Researcher: The target is a PTS EIIA type-2 domain-containing protein from Bacillaceae, perhaps one domain of it: MDHLLFDASFVYLNQSIHTKKELLTALGTLMEASRCATSGYTQALLEREKDHPTGIPFQPTGVAIPHSNEAFIVKSKISLVTLRRPIYYEQMGTTNVFIPVSIIFLLGIKNDHAARKTVLTLLEKIQDHHFLSTIRSFSSPYEASRYLNKHVQNL
The starting binder, a minibinder of 65 residues, is the first template: MSIEYLKVEEVIKLLESDGGAKLLSKGKDSSIYEYTEDGKVYFVQIFKNPNGEKYVVIVEVFIAN

Backbone model:
């Protein structure tokens, strides 16, 4: 079986995180502490999101797809966070347009063909409101990770 | 200027004008392109909501050889 990009230990559901900085710091720190990313990843992630916002106004909720330079990545993981209350992200491709986001996919992806296919599939899926509604319905990180590996990685 | 700094309408014009972009996927209300610039590779998605408003998703995925 190939590497699982959606690991239950990187899934955090119904969280009460109040700011984008707090969220990205927690996720970046997890990637570093688990040795999936090298030192400096969290700072690079924060700086990239500031310079290139990743908020996307999908339905039923906005989605963010934070990511950083793949050079920091040792082992590819895609983290999922769902939020009890949305936080505001600047919308990608705009200036000073802020949208409420309650689903975050942190793309911790190393450069290879399998990862490329998974990202493409994820981009196709997140525009589907049924997919997003299903993601929001999970209360178990294990169920969420199994669903994502099956429907995004075809495993 | 890098595609990452462009606004939605500028991204659309860039993708339409001339062939730095390769269409990867096309749906009813969306298209996904692979775009290469300065040794960087991006997936660029253009999608339209039911109201006709257009949005962009830009993800840096690989550094080109």
């Amino acid at each position: 079986m190939d590497h699982l990009l959606f690991d239950a230990s990187f899934v955090y559901l119904n969280q009460s995180i109040h700011t984008k900085k707090e969220l990205l710091t927690a996720l970046g720190t997890l990637m570093e502490a688990s040795r999936c990313a090298t030192s400096g990843y969290t700072q690079a992630l924060l700086e990239r999101e500031k310079d290139h916002p990743t908020g996307i106004p999908f339905q039923p909720t906005g989605v963010a797809i934070p990511h950083s330079n793949e050079a920091f990545i040792v082992k590819s993981k895609i983290s999922l966070v769902t939020l009890r209350r949305p936080i505001y992200y600047e919308q990608m491709g705009t200036t000073n347009v802020f949208i409420p986001v309650s689903i975050i996919f942190l793309l911790g992806i190393k450069n290879d063909h399998a990862a490329r296919k998974t990202v493409l599939t994820l981009l196709e899926k997140i525009q589907d409101h049924h997919f997003l509604s299903t993601i929001r319905s999970f209360s178990s990180p294990y169920e969420a990770s199994r669903y994502l590996n099956k429907h995004v990685q075809n495993l | 200027m890098s595609i990452e700094y462009l606004k939605v309408e500028e991204v659309i014009k860039l993708l339409e004008s001339d062939g730095g972009a390769k269409l990867l996927s096309k749906g009813k209300d969306s298209s996904i392109y692979e775009y290469t610039e300065d040794g960087k590779v991006y997936f660029v998605q253009i999608f339209k909501n039911p109201n006709g408003e257009k949005y962009v998703v830009i993800v840096e995925v690989f550094i080109a050889n």
Which parts of the two meet?

Modeller: Structure prediction supplies both the poses and the binding calls here; nothing is measured. In the model, binder strands cover a greasy target patch with a charged rim. F43 sits on the target's R116, V119, L120 and L123, and I32 on L120 and L123. F47 meets I56 and F58, while V57 and I58 reach M92. At the rim, the binder's E4 and E60 form salt bridges with R48, and E34 forms one with R116.

Researcher: Trial 1 is L24->Y/V59->I, on two strands. Compared with the template, does this version improve predicted binding to the target?

Modeller: No, predicted binding declines, so the template stays. L24 rests on the target's L120, and V59 on H67 and L123. The variant has no dependable pose, so its new contacts can't be read. The larger side chains may fit poorly, but the pair can't be separated.

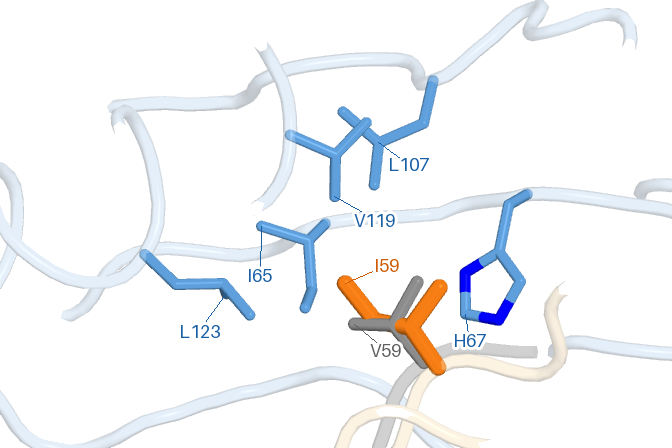
Trial 1, V59->I: old side chain gray, new one orange, and the target's I65, H67, L107, V119 and L123 blue. In every panel, a dashed line is a polar contact in that particular model; the text follows the consensus of the predictions, so the two can differ.

Researcher: Trial 2 is V56->I/V57->I, neighbours on strand 4. How is predicted binding affected?

Modeller: Negatively, and the template is kept. V56 only grazes the target's M92 and G93, and as isoleucine it settles on G93. V57 touches I56 and M92; its replacement touches I56 and F58 instead. Contact with M92 is lost, but these modest shifts don't really explain the decline.

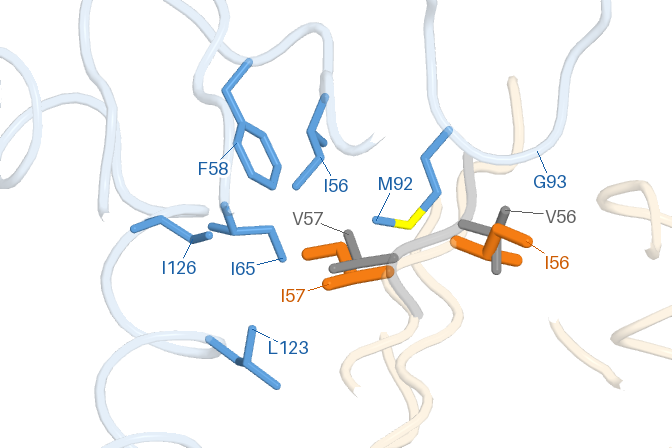
Trial 2, V57->I and V56->I, with the target's I56, F58, I65, M92, G93, L123 and I126.

Researcher: Trial 3 is S30->E/F43->D, on strands 2 and 3. Briefly: this pair and predicted binding?

Modeller: Impairs it, by a large margin; the template stands. S30 has a hydrogen bond to the target's Q127, and F43 covers R116, V119, L120 and L123. No trustworthy pose replaces these. A likely reason is that aspartate puts a charge where an aromatic ring met greasy residues, though S30->E may contribute.

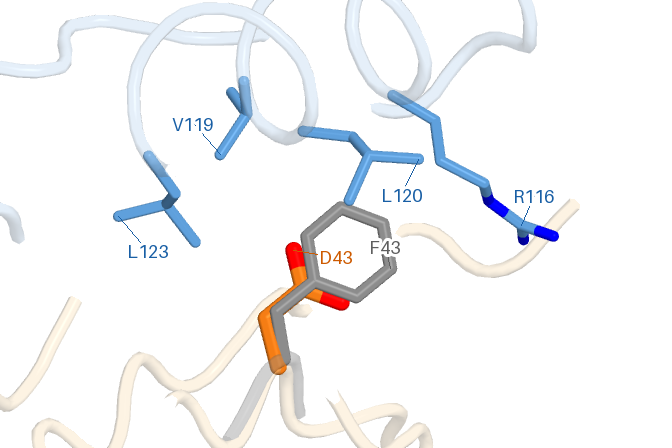
Trial 3, F43->D laid onto the earlier design's pose, with the target's R116, V119, L120 and L123.

Researcher: Trial 4 is K7->R/Q45->R/E60->F, in a loop, strand 3 and strand 4. Tag the variant's predicted binding: better, worse or tie.

Modeller: Worse, and far worse; the template is unchanged. K7 lies on the target's G93, and Q45 hydrogen-bonds to the backbone of L123. E60 pairs with R48, and its own backbone bonds to H67. The new pose is unreliable, but phenylalanine has no charge to offer R48, which probably hurts. The arginines' shares stay unknown.

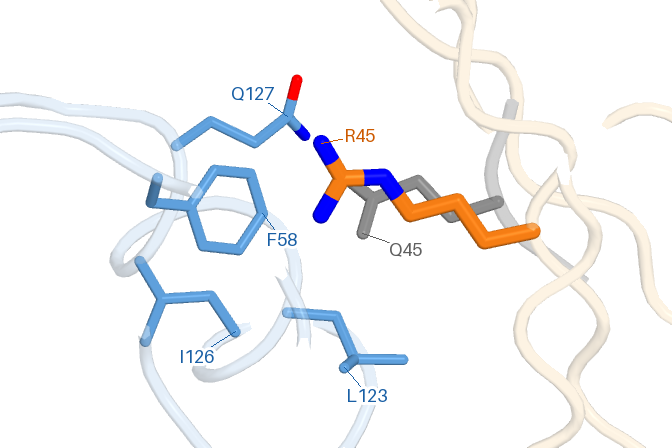
Trial 4, Q45->R, with the target's F58, L123, I126 and Q127.

Researcher: Trial 5 is F43->K/F47->N, both on strand 3. Compared with the template, is predicted binding improved?

Modeller: No, it declines sharply, and the template remains. F43 spans the target's R116, V119, L120 and L123, while F47 packs against I56 and F58. The variant's own contacts can't be modelled with confidence. Both replacements swap an aromatic ring for a polar chain, which plausibly suits this greasy surface badly.

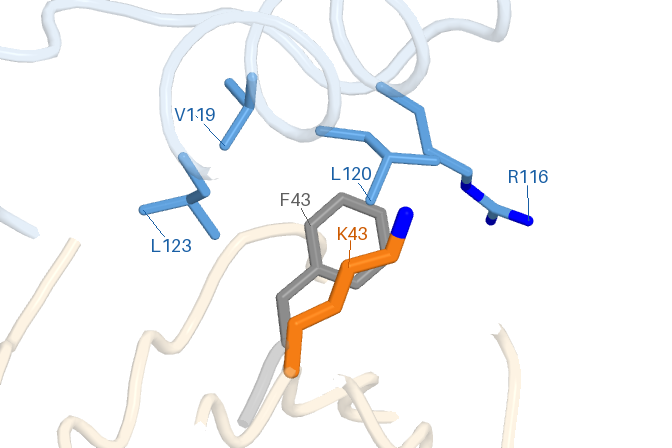
Trial 5, F43->K laid onto the earlier design's pose, with the target's R116, V119, L120 and L123.

Researcher: Trial 6 is Y5->D/E34->N/V59->L, in a loop, strand 2 and strand 4. How does it affect predicted binding?

Modeller: Negatively, and strongly so; the template holds. Y5 lies against the target's H52, E34 has its salt bridge with R116, and V59 touches H67 and L123. No firm pose shows what follows. Asparagine is neutral and can't keep the salt bridge, which may be part of the cost, but three changes are tangled together.

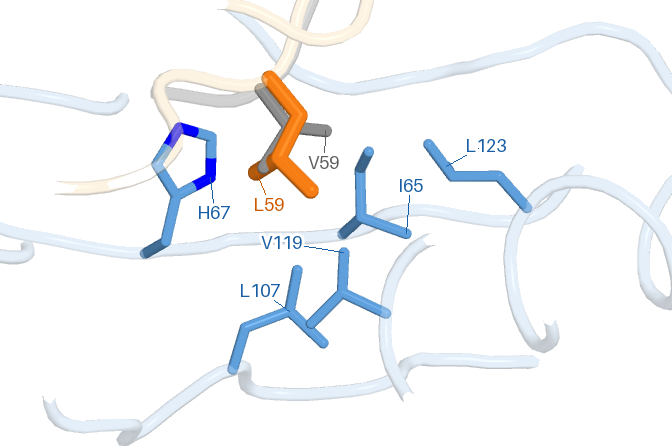
Trial 6, V59->L, with the target's I65, H67, L107, V119 and L123.

Researcher: Trial 7 is Q45->L/F47->Y, on strand 3. Briefly: this pair and predicted binding?

Modeller: Improves it, so this variant becomes the template. Q45 gives up its hydrogen bond to the backbone of the target's L123, and L45 packs on Q127 instead. Y47 keeps F58, leaves I56 and gains Q127. Elsewhere, K7 picks up a hydrogen bond to T95. Tyrosine stays aromatic while adding a polar group, which may suit the mix of F58 and Q127.

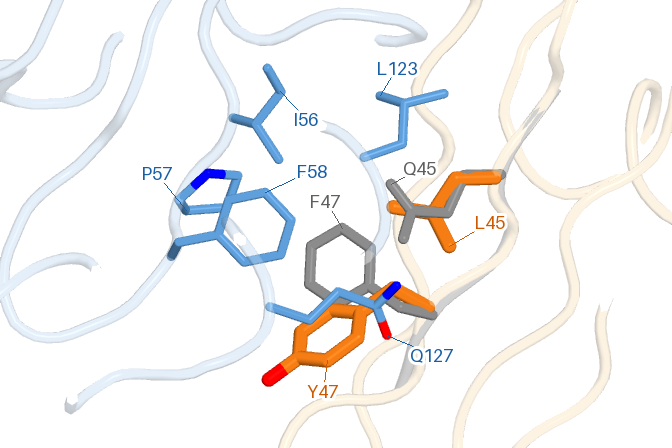
Trial 7, F47->Y and Q45->L, with the target's I56, P57, F58, L123 and Q127.

Researcher: Trial 8 adds S25->K/F62->M, on strand 1 and in the loop after strand 4. Tag its predicted binding: better, worse or tie.

Modeller: Better, and it becomes the template. S25 has a hydrogen bond to the target's E124; K25 packs there and forms a salt bridge. M62 keeps the contact with N111 and adds E70. Placing a positive charge beside E124 is the likeliest help, though the trial doesn't separate it from the methionine.

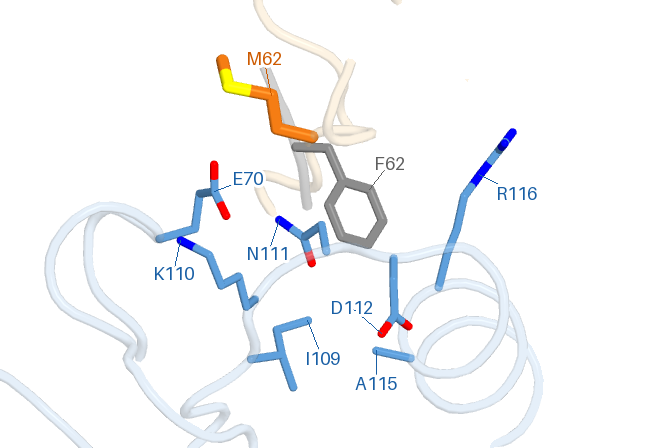
Trial 8, F62->M, with the target's E70, I109, K110, N111, D112, A115 and R116.

Researcher: Trial 9 is K7->L/I63->V, both in loops. Compared with the template, does predicted binding improve?

Modeller: No, it is on a par, and the template stays. K7 touches the target's G93 and T94 and hydrogen-bonds to T95; L7 keeps only T94. Residue 63 makes faint contact either way, moving from N111 and R116 to N69 and E70. E60 also packs more closely on R48, which may offset the lost bond.

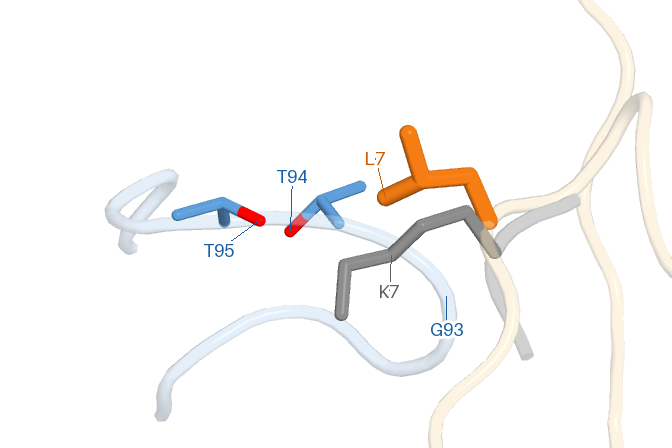
Trial 9, K7->L, with the target's G93, T94 and T95.

Researcher: Trial 10 is I32->S/Y47->F/M62->I, on strands 2 and 3 and in the late loop. How is predicted binding affected?

Modeller: Negatively, with a large drop; the template is retained. I32 packs on the target's L120, but S32 finds no lasting contact. F47 returns to I56 and F58, losing Q127, and I62 holds N111 but not E70. Serine is small and polar, a poor match for L120, so it may account for much of the loss, though not provably.

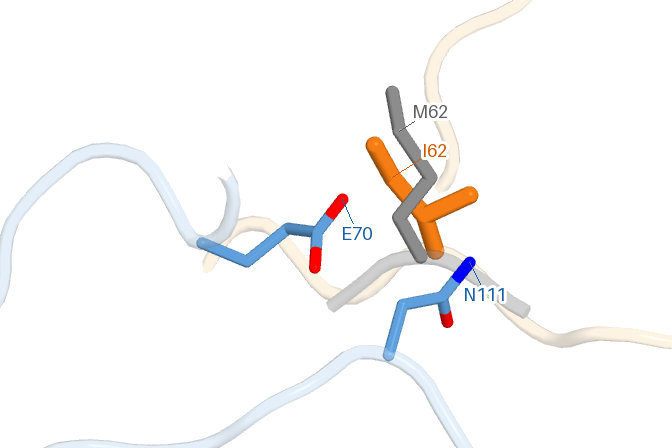
Trial 10, M62->I, with the target's E70 and N111.

Researcher: Trial 11 is E4->T/I32->D/E34->Q, one loop residue and two on strand 2. Briefly: this trio and predicted binding?

Modeller: Impairs it, severely, and the template stays. E4 pairs with the target's R48 and also meets H52, I32 sits on L120, and E34 pairs with R116. The model gives no secure replacement contacts. Two acids are lost and a charge lands opposite L120; any of these could matter, and the trial can't rank them.

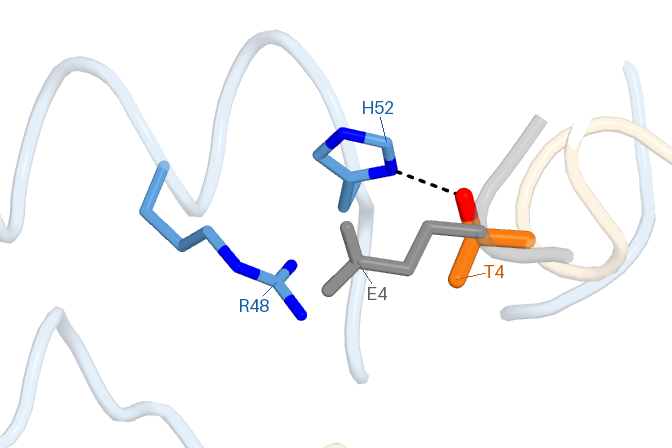
Trial 11, E4->T, with the target's R48 and H52.

Researcher: Trial 12 is K7->L/G20->D, both in loops. Tag its predicted binding: better, worse or tie.

Modeller: Tie, so the template is unchanged. L7 again keeps the target's T94 while losing G93 and the hydrogen bond to T95. Position 20 has no steady target contact before or after, which fits its lack of visible effect.

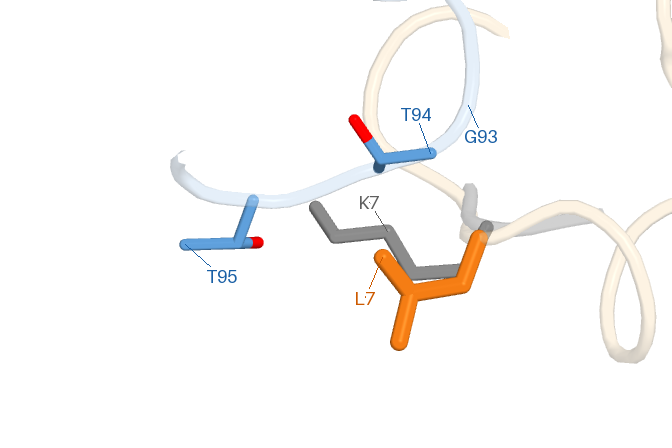
Trial 12, K7->L, with the target's G93, T94 and T95.

Researcher: Trial 13 is L45->M/V61->I, on strand 3 and in the late loop. Compared with the template, is predicted binding better?

Modeller: No, it is level, and the template stays. M45 keeps the target's Q127 and adds L123, while I61 turns a faint touch into packing on R116. Against that, V57 loses I65 and L123. Gains and losses may simply cancel.

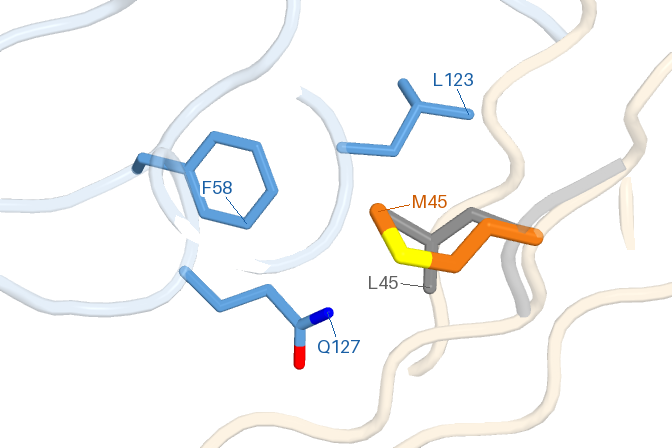
Trial 13, L45->M, with the target's F58, L123 and Q127.

Researcher: Trial 14 is E34->Q/I63->M, on strand 2 and in the late loop. What does it do to predicted binding?

Modeller: Nothing much; it ties, and the template remains. Q34 loses the salt bridge with the target's R116 and finds no steady contact. M63 grazes N69 and E70 rather than N111 and R116. Neutral glutamine can't replace that salt bridge, so the bridge seems to add little in this template.

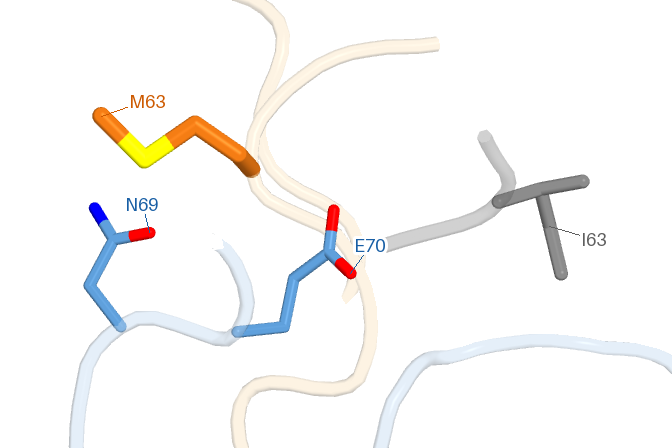
Trial 14, I63->M, the old binder laid onto the new pose, with the target's N69 and E70.

Researcher: Trial 15 is E4->V/Y5->E/V61->L, all in loops. Briefly: this trio and predicted binding?

Modeller: Improves it, and the variant becomes the template. V4 loses the salt bridge with the target's R48 but keeps its packing and backbone hydrogen bond at H52. E5 barely reaches H52, and L61 makes only light contacts. E60 still pairs with R48 and now packs on it too, which may be why E4's charge can be spared. The contacts don't show which replacement helps.

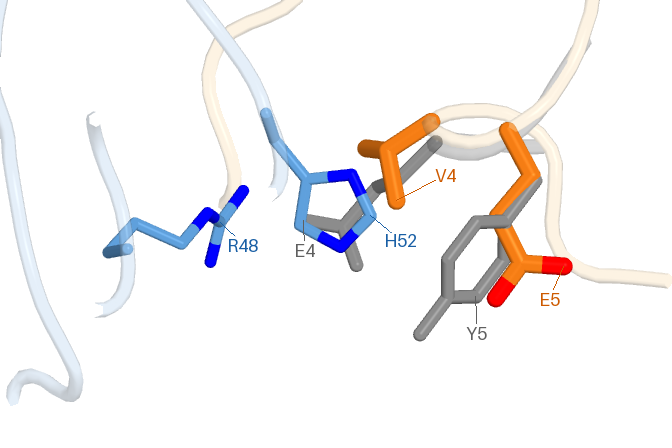
Trial 15, E4->V and Y5->E, with the target's R48 and H52.

Researcher: Trial 16 is I58->V/V59->I/E60->W, three in a row on strand 4. Tag its predicted binding: better, worse or tie.

Modeller: Worse, by a wide margin, so the template stands. V58 only brushes the target's H67 and M92. I59 actually touches more, namely I65, H67, L107 and L123, though it leaves V119. W60 loses both the salt bridge with R48 and the backbone bond to H67. Tryptophan carries no charge for R48, which is the likeliest reason.

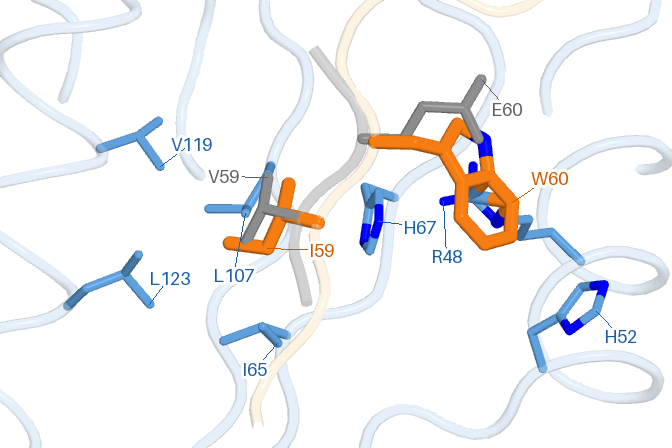
Trial 16, V59->I and E60->W, with the target's R48, H52, I65, H67, L107, V119 and L123.

Researcher: Which design finishes best, and how does it compare with the start?

Modeller: The trial 15 variant, predicted to bind far better than the start. It carries E4->V, Y5->E, S25->K, Q45->L, F47->Y, V61->L and F62->M: MSIVELKVEEVIKLLESDGGAKLLKKGKDSSIYEYTEDGKVYFVLIYKNPNGEKYVVIVELMIAN

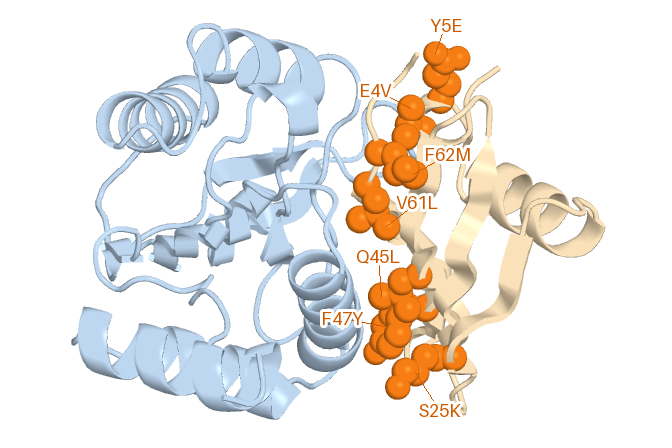
The whole final complex, target pale blue and binder pale orange, with side chains that differ from the start as orange spheres.

Researcher: So what does this target want from a binder?

Modeller: The predictions favor a greasy centre. Position 43 should stay aromatic over R116, V119 and L120, since both charged replacements there fall in sharply worse trials. Position 32 looks best hydrophobic near L120; serine and aspartate both appear in large losses. At 45, leucine or methionine serves beside Q127, and at 47 an aromatic, with tyrosine in the best design.

Charge belongs at the rim. An acid at 60 faces R48, and both aromatic replacements there accompany steep declines. A lysine at 25 suits E124, though it arrives together with M62. The acid at 34 appears dispensable in one tied trial, and position 7 accepts lysine or leucine.

What to avoid is polar or charged residues in the greasy centre, loss of the acid at 60, and casual enlargement of the valines at 56, 57 and 59. Most of these replacements were tried in company, so the lessons are leanings rather than proofs.